Researcher: The target is a DUF4286 domain-containing protein from Porphyromonadaceae: MILYNTTFVLAPSTEIDFLSFMREVYIPALKADVLVHTPRLHRITTQDKDANALSFALHFYAEGEPHLQDILSNTGLRIADLLVKRFGEQVLGFSTIMHEVE

The starting binder is a nanobody: DVQLVESGGGLVQPGGSLRLSCAASGFTFSLYNMGWFRQAPGKEREFIGAIDVDSGIPFYAVSVKGRFTISRDNSKNTLYLQMNSLRPEDTAVYYCAASEYITWYKRFYKYWGQGTLVTVSS

The two are predicted to dock like this:
Amino acid sequence: MILYNTTFVLAPSTEIDFLSFMREVYIPALKADVLVHTPRLHRITTQDKDANALSFALHFYAEGEPHLQDILSNTGLRIADLLVKRFGEQVLGFSTIMHEVE
Amino acid sequence: DVQLVESGGGLVQPGGSLRLSCAASGFTFSLYNMGWFRQAPGKEREFIGAIDVDSGIPFYAVSVKGRFTISRDNSKNTLYLQMNSLRPEDTAVYYCAASEYITWYKRFYKYWGQGTLVTVSS
Repeated sequence: MILYNTTFVLAPSTEIDFLSFMREVYIPALKADVLVHTPRLHRITTQDKDANALSFALHFYAEGEPHLQDILSNTGLRIADLLVKRFGEQVLGFSTIMHEVE
Repeated sequence: DVQLVESGGGLVQPGGSLRLSCAASGFTFSLYNMGWFRQAPGKEREFIGAIDVDSGIPFYAVSVKGRFTISRDNSKNTLYLQMNSLRPEDTAVYYCAASEYITWYKRFYKYWGQGTLVTVSS
């Protein structure tokens, strides 16, 4: 399986609205996609206690690269667009595609 | 020095097609995710899409999905944007950019081209 992880960065003042959006819109949309496996959202702890930013990671698994491409071209595209429309640059995100190392 | 040089812009009629190229030099192209952005007069820079360095999986903005295709050729250090079914709203300066991440946000792009103008008009 392939792991797709998205890291979100936001100010503390945006946390409540972001988590509500993730729980009510983003994650339900991912769970409705039959190709998406085990989506999970985590808070990332930071060693810099003076940082004025919060980070969260949302990952899911896809069976293979064609499946991941299908997810990202349909469900992923839609929810990314909704996120940008709702938060603009108040929430920034970047993603990484990861393969298990044998 | 790092350079990203876009080419292939020009005037095209609505419904037409155009292929943009972005030639890269001065960095290891095969280690970077590549993206396309555009900026219409008086508007903010808009993400169009990106392509993953390893998998080659493309990502598109809703506004261009189904009409635009991103591809890359690592042997030529070149990124491409095939634009089909062009509309007047696609008129903009088009920029290529490089990032260590897959992202919609311009802030995470490290290297930028100077842009190539695309005009869609009768």

With each chain numbered sequentially, how does it sit?

Modeller: Every structure and outcome here is computed, and none is confirmed by experiment. The binder's CDR3 lies along the target strand from Leu92 to Ile97, with binder Ile102 hydrogen-bonded to target Ser95, backbone to backbone. CDR2 and framework residues Val62 and Lys65 meet the target's helical surface between Leu68 and Asp81.

Researcher: Is Y105N, in CDR3, likely to hurt the interaction?

Modeller: Yes, it is predicted to. Binder Tyr105 rests against target Leu92 and Gly93 and hydrogen-bonds to the Val91 backbone. With asparagine the binder has no reliable placement, so the starting design may depend on those contacts.

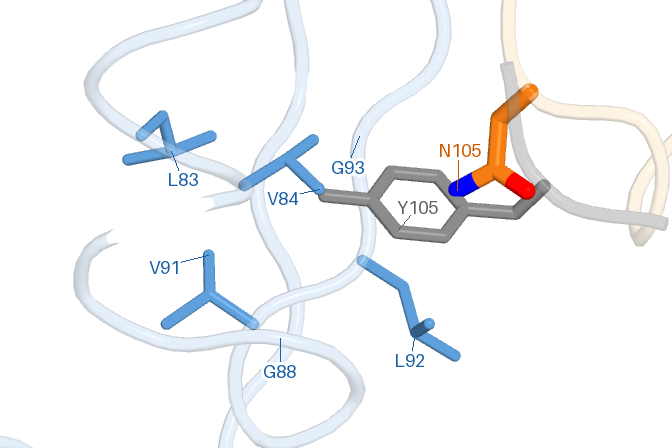
Y105N, with the old side chain gray, the new one orange, and target residues including Val91, Leu92 and Gly93 blue. Here and below, any dashes link polar atoms that lie close in one sampled model; the description keeps to bonds found in a majority of the models.

Researcher: Predict the consequence of Y105G for target engagement.

Modeller: Probably weaker engagement, by the prediction. Glycine removes the ring lying against target Leu92 and Gly93 and may loosen the loop, though the modelled pose is too uncertain to tell.

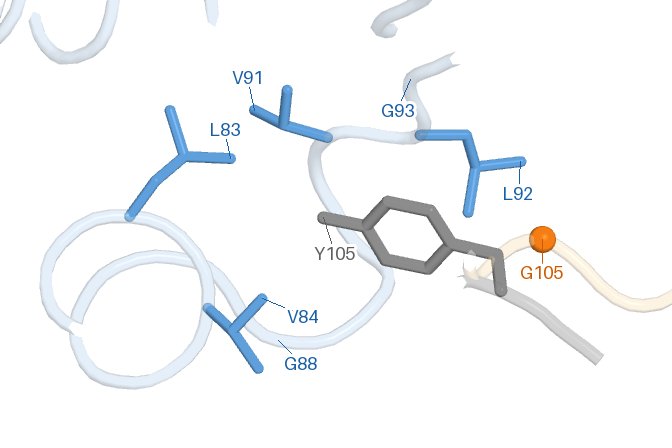
Y105G beside target Val91, Leu92 and Gly93.

Researcher: Does R107L improve complementarity?

Modeller: No, predicted binding worsens. Binder Arg107, in CDR3, forms a salt bridge with target Glu89 and touches Leu92. No dependable pose emerges with leucine, which cannot supply that charge pairing.

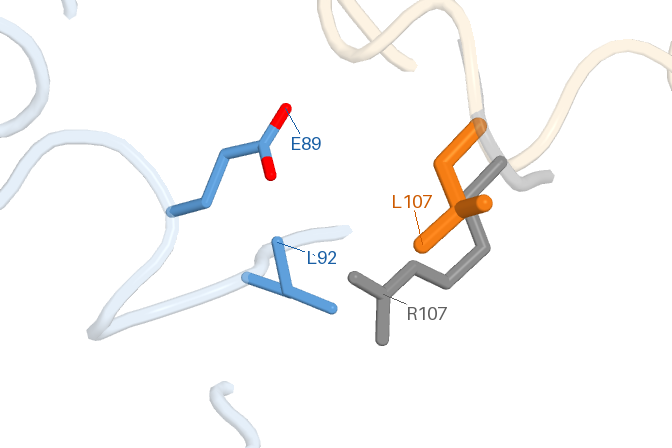
R107L beside target Glu89 and Leu92.

Researcher: If P58T were made in CDR2, would binding suffer?

Modeller: No, predicted binding would improve greatly. Binder Pro58 only rests against target Gln69, whereas threonine hydrogen-bonds to it through both backbone and side chain. Proline lacks both an amide hydrogen and a hydroxyl, which plausibly explains the gain. This variant becomes the working design.

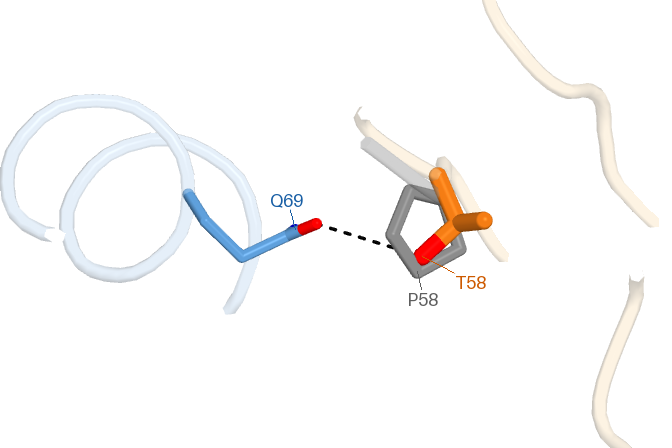
P58T beside target Gln69.

Researcher: Any binding benefit from Y105N/K110D?

Modeller: Yes, a predicted benefit, and both substitutions carry forward. Binder Asn105 still touches target Leu92, but hydrogen-bonds to the backbone of Gly93 instead of Val91. Binder Trp104 gains contacts with target Thr6, Leu83 and Gly93, perhaps because its neighbour is smaller. Binder position 110 has no lasting contact before or after. Y105N alone is unfavorable in the starting design, so the gain could depend on binder Thr58, Asp110 or both.

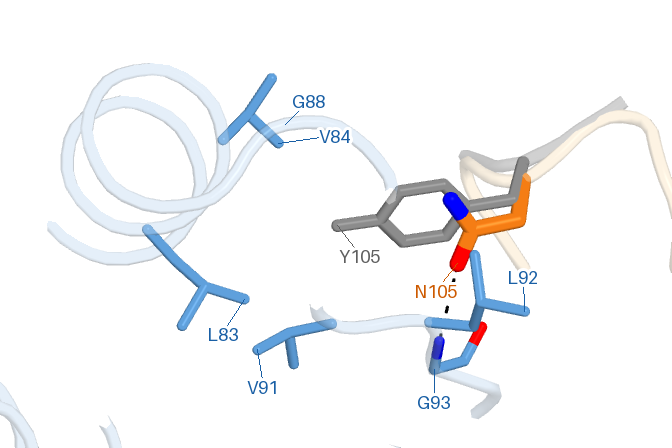
Y105N beside target Leu83, Val91, Leu92 and Gly93.

Researcher: Determine whether binding rises after W104V.

Modeller: No, it is predicted to fall sharply. Binder Trp104 spans target Thr6, Leu83, Val84 and Gly93, where helix meets sheet. Valine is probably too small to bridge them, and the binder cannot be placed with confidence.

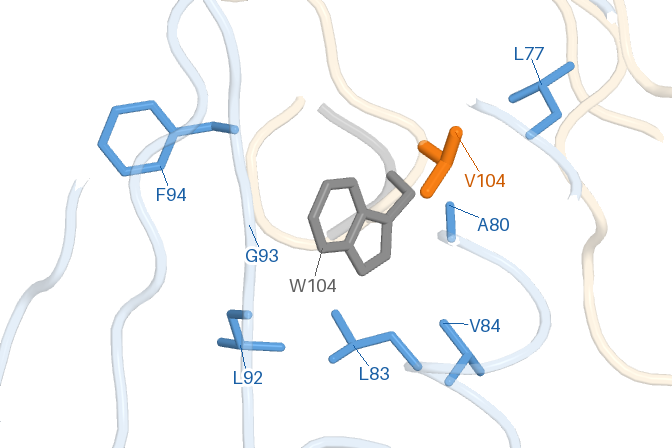
W104V beside target Leu83, Val84 and Gly93.

Researcher: Is Y101R, in CDR3, likely to hurt the interaction?

Modeller: No, the modelled interaction stays about the same. Either residue lies against target Phe94, suggesting that arginine's hydrocarbon stem can stand in for the ring. The working design keeps Tyr101.

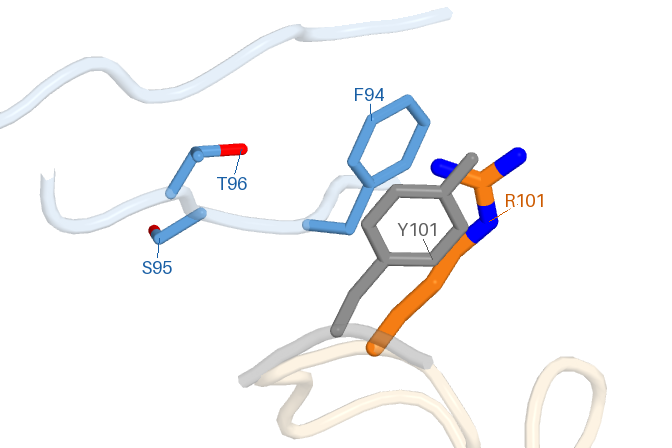
Y101R beside target Phe94, Ser95 and Thr96.

Researcher: What does T58R/N105W do to engagement?

Modeller: Much weaker engagement is expected. Binder Arg58 keeps the backbone hydrogen bond to target Gln69 but loses the side-chain one. Binder Trp105 loses the hydrogen bond to target Gly93 and spreads onto Leu83 and Val84, while binder Trp104 gives up target Thr6, Leu83 and Gly93 and gains Ala80. The tryptophans may compete for space, but either substitution could contribute.

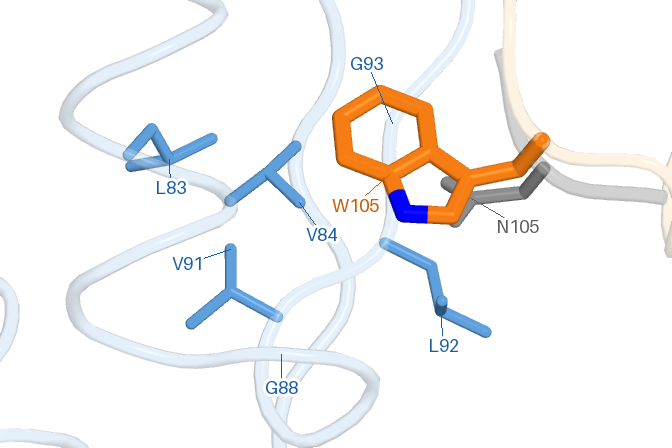
N105W beside target Leu83, Val84, Leu92 and Gly93.

Researcher: Does N105H improve the fit?

Modeller: No, computed binding worsens. Histidine preserves the contact with target Leu92 and the hydrogen bond to Gly93. However, binder Trp104 loses target Thr6, and binder Phe108 loses target Gly93, so the ring may disturb its neighbours.

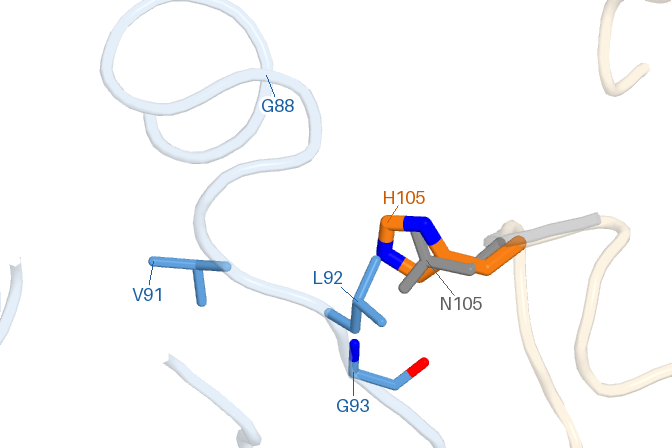
N105H beside target Leu92 and Gly93.

Researcher: Would binding suffer with Y101F/N105V?

Modeller: Yes, in the prediction it would. Binder Phe101 still meets target Phe94, while binder Val105 keeps target Leu92 but lacks the hydrogen bond to Gly93. Binder Trp104 and Phe108 again lose target Thr6 and Gly93, respectively. That points toward valine, although neither substitution is isolated.

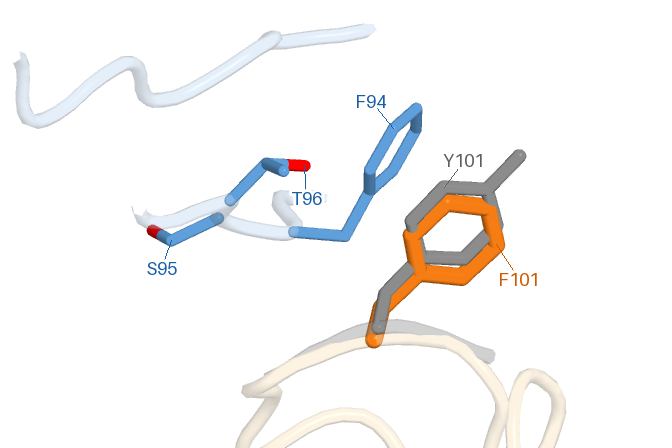
Y101F beside target Phe94, Ser95 and Thr96.

Researcher: Any benefit from F59W, in CDR2?

Modeller: Neither benefit nor harm is predicted. Binder Phe59 touches target Leu77 and Ala80, whereas tryptophan meets target Leu72 and Tyr4, hydrogen-bonding to the latter. The exchange appears even, and Phe59 stays.

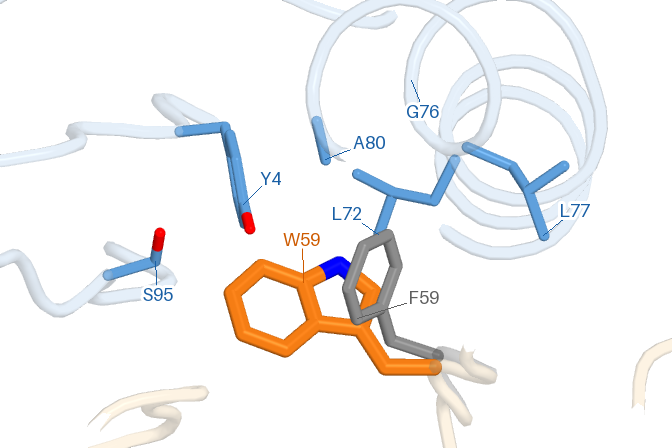
F59W beside target Tyr4, Leu72, Leu77 and Ala80.

Researcher: Does binding rise after F59M/F108W?

Modeller: No, modelled binding falls. Binder Met59 leaves target Leu77 and Ala80 and only grazes Tyr4. In CDR3, binder Trp108 keeps phenylalanine's contacts with target Leu92, Gly93 and Phe94 and adds Val9. Losing the ring at position 59 may be the cost, but the two effects cannot be separated.

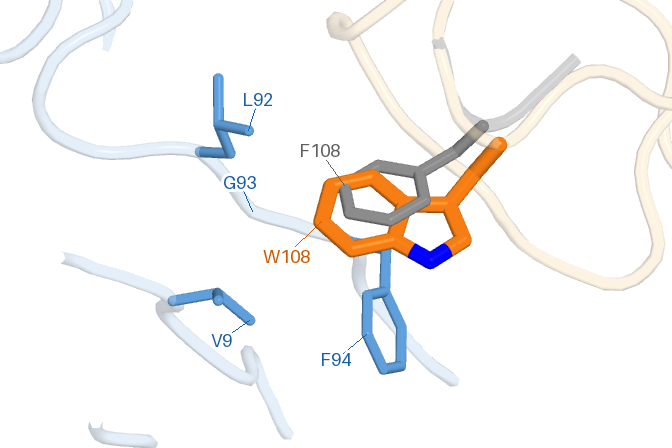
F108W beside target Val9, Leu92, Gly93 and Phe94.

Researcher: Could I57R, in CDR2, hurt the interaction?

Modeller: Yes, it is predicted to hurt badly. Binder Ile57 nestles against target Glu65, Leu68 and Ile97. A long, charged side chain may not suit that partly hydrophobic spot, despite the glutamate, but there is no trustworthy pose to inspect.

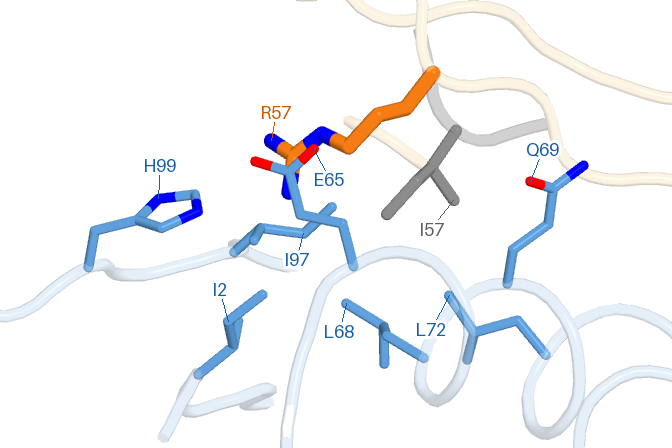
I57R beside target Glu65, Leu68 and Ile97.

Researcher: Predict the consequence of S55T/I102V.

Modeller: Expect far weaker engagement. Binder Ser55, in CDR2, touches target Glu65, while binder Ile102 lies against target Ser95 and Ile97 and pairs with the Ser95 backbone. Threonine adds a methyl group and valine removes one. The variant's placement is uncertain, so the contacts do not explain why such small changes cost so much, or which matters more.

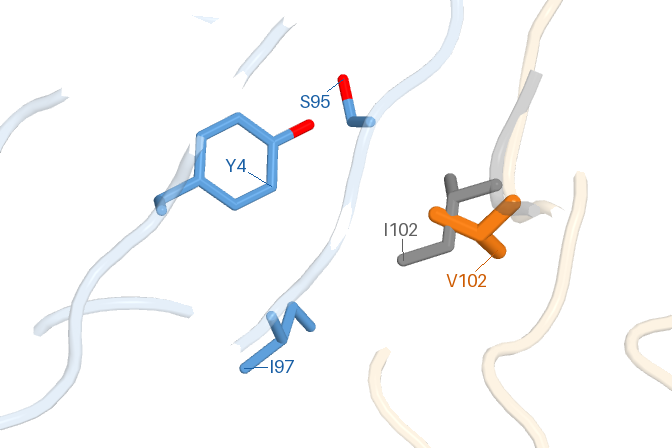
I102V beside target Tyr4, Ser95 and Ile97.

Researcher: Does N33S, in CDR1, improve complementarity?

Modeller: Yes, predicted binding improves, and Ser33 joins the working design. Neither residue makes a persistent contact with the target. Elsewhere, binder Ile57 gains target Gln69, and binder Ser55 loses target Glu65. The smaller side chain may let CDR2 settle differently, but no direct contact explains the gain.

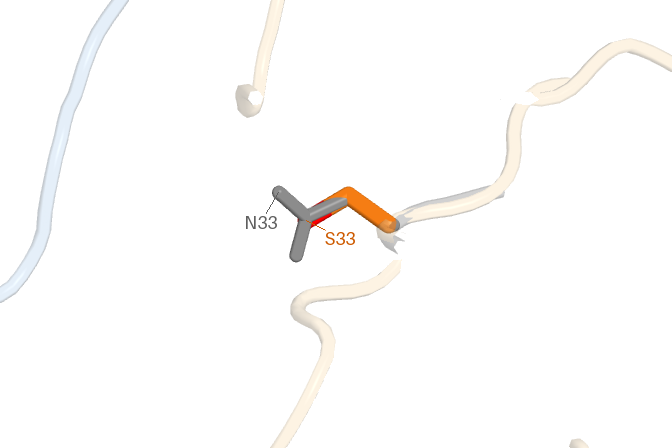
N33S, with no target residue close enough to be drawn.

Researcher: If D52R were made in CDR2, would binding suffer?

Modeller: Yes, computed binding would suffer greatly. Binder Arg52 keeps aspartate's contact with target Ile97 and adds a salt bridge to Glu65, but binder Ile102 loses its packing against target Ser95. The longer side chain may unsettle CDR3 along the strand, outweighing the new charge pair.

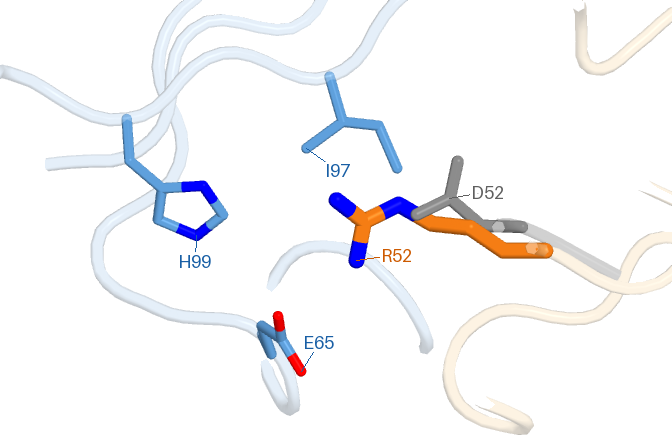
D52R beside target Glu65, Ile97 and His99.

Researcher: Any binding benefit from I57N/F108Y?

Modeller: None; the pair is a large predicted liability. Binder Ile57 now meets target Glu65, Gln69 and Ile97, and binder Phe108 covers target Leu92, Gly93 and Phe94. Both substitutions bring polar groups toward hydrophobic residues, where shedding water may be costly. No convincing pose emerges, and neither can be singled out.

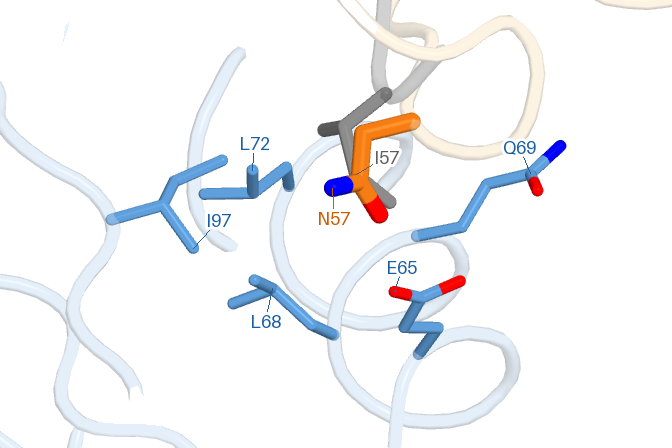
I57N beside target Glu65, Gln69 and Ile97.

Researcher: Determine whether binding rises after T58P/I102L.

Modeller: No, it is predicted to fall. Binder Pro58 gives up both hydrogen bonds to target Gln69 and just brushes it. Binder Leu102 keeps the backbone hydrogen bond to target Ser95 but loses isoleucine's packing against Ser95 and Ile97. Threonine's earlier advantage suggests that proline contributes, and leucine's different branching may too.

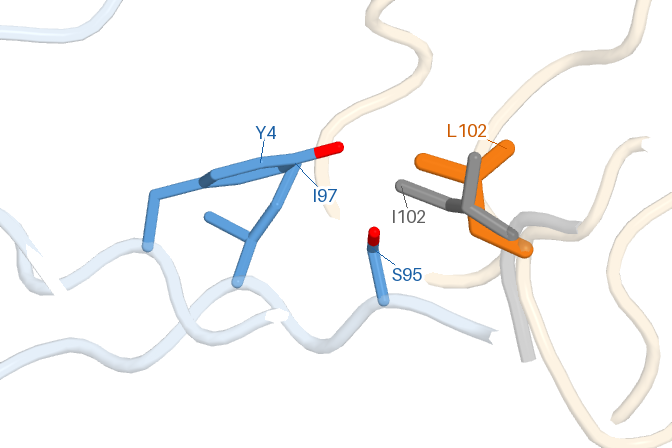
I102L beside target Tyr4, Ser95 and Ile97.

Researcher: Is N105D/R107Q likely to hurt the interaction?

Modeller: Yes, the modelled interaction weakens. Binder Asp105 retains the contact with target Leu92 and the hydrogen bond to Gly93. Binder Gln107 still touches target Leu92 but loses the salt bridge to Glu89, which pairs with binder Lys106 instead. That replacement may be poorer, or the added negative charge may be unwelcome near the glutamate.

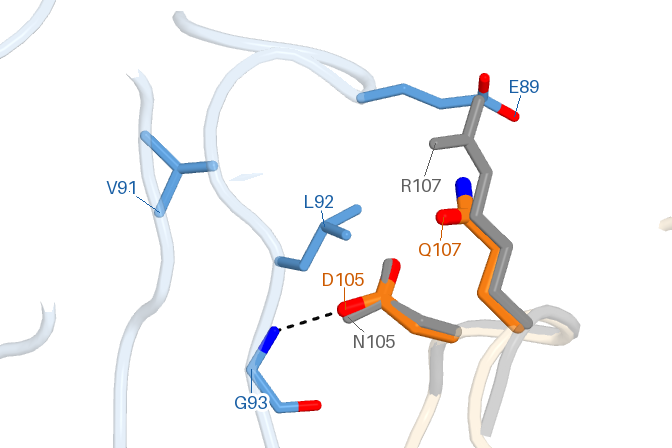
N105D/R107Q beside target Glu89, Leu92 and Gly93.

Researcher: Which design is best overall?

Modeller: The one carrying N33S/P58T/Y105N/K110D, which is predicted to bind far better than the start and has a confidently modelled interface: DVQLVESGGGLVQPGGSLRLSCAASGFTFSLYSMGWFRQAPGKEREFIGAIDVDSGITFYAVSVKGRFTISRDNSKNTLYLQMNSLRPEDTAVYYCAASEYITWNKRFYDYWGQGTLVTVSS

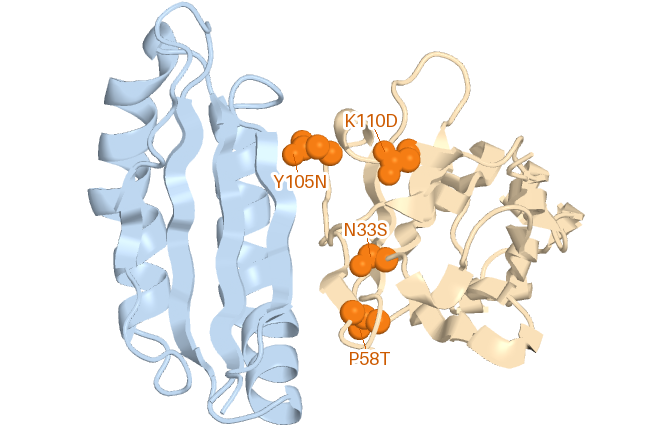
The whole final complex, with the target pale blue, the binder pale orange, and the side chains of N33S/P58T/Y105N/K110D as orange spheres.

Researcher: What does this target want from a binder?

Modeller: Along the target strand, the predictions favor binder Ile102 against target Ser95 and Ile97, a large aromatic Trp104 between helix and sheet, and a positive Arg107 facing target Glu89. With binder Thr58 and Asp110 present, they prefer a compact, neutral asparagine at 105, bonded to the backbone of target Gly93. Binder Phe108 covers target Leu92 to Phe94, though it is never varied alone, while position 101 accepts tyrosine or arginine.

On the helical side, they favor a hydrophobic binder Ile57, a hydrogen-bonding Thr58 for target Gln69, and an aromatic ring at 59. Away from direct contact, they prefer serine to asparagine at 33. They disfavor arginine at 52 or 57, proline at 58, shrinking Trp104 or crowding it from 105, and removing the charge at 107.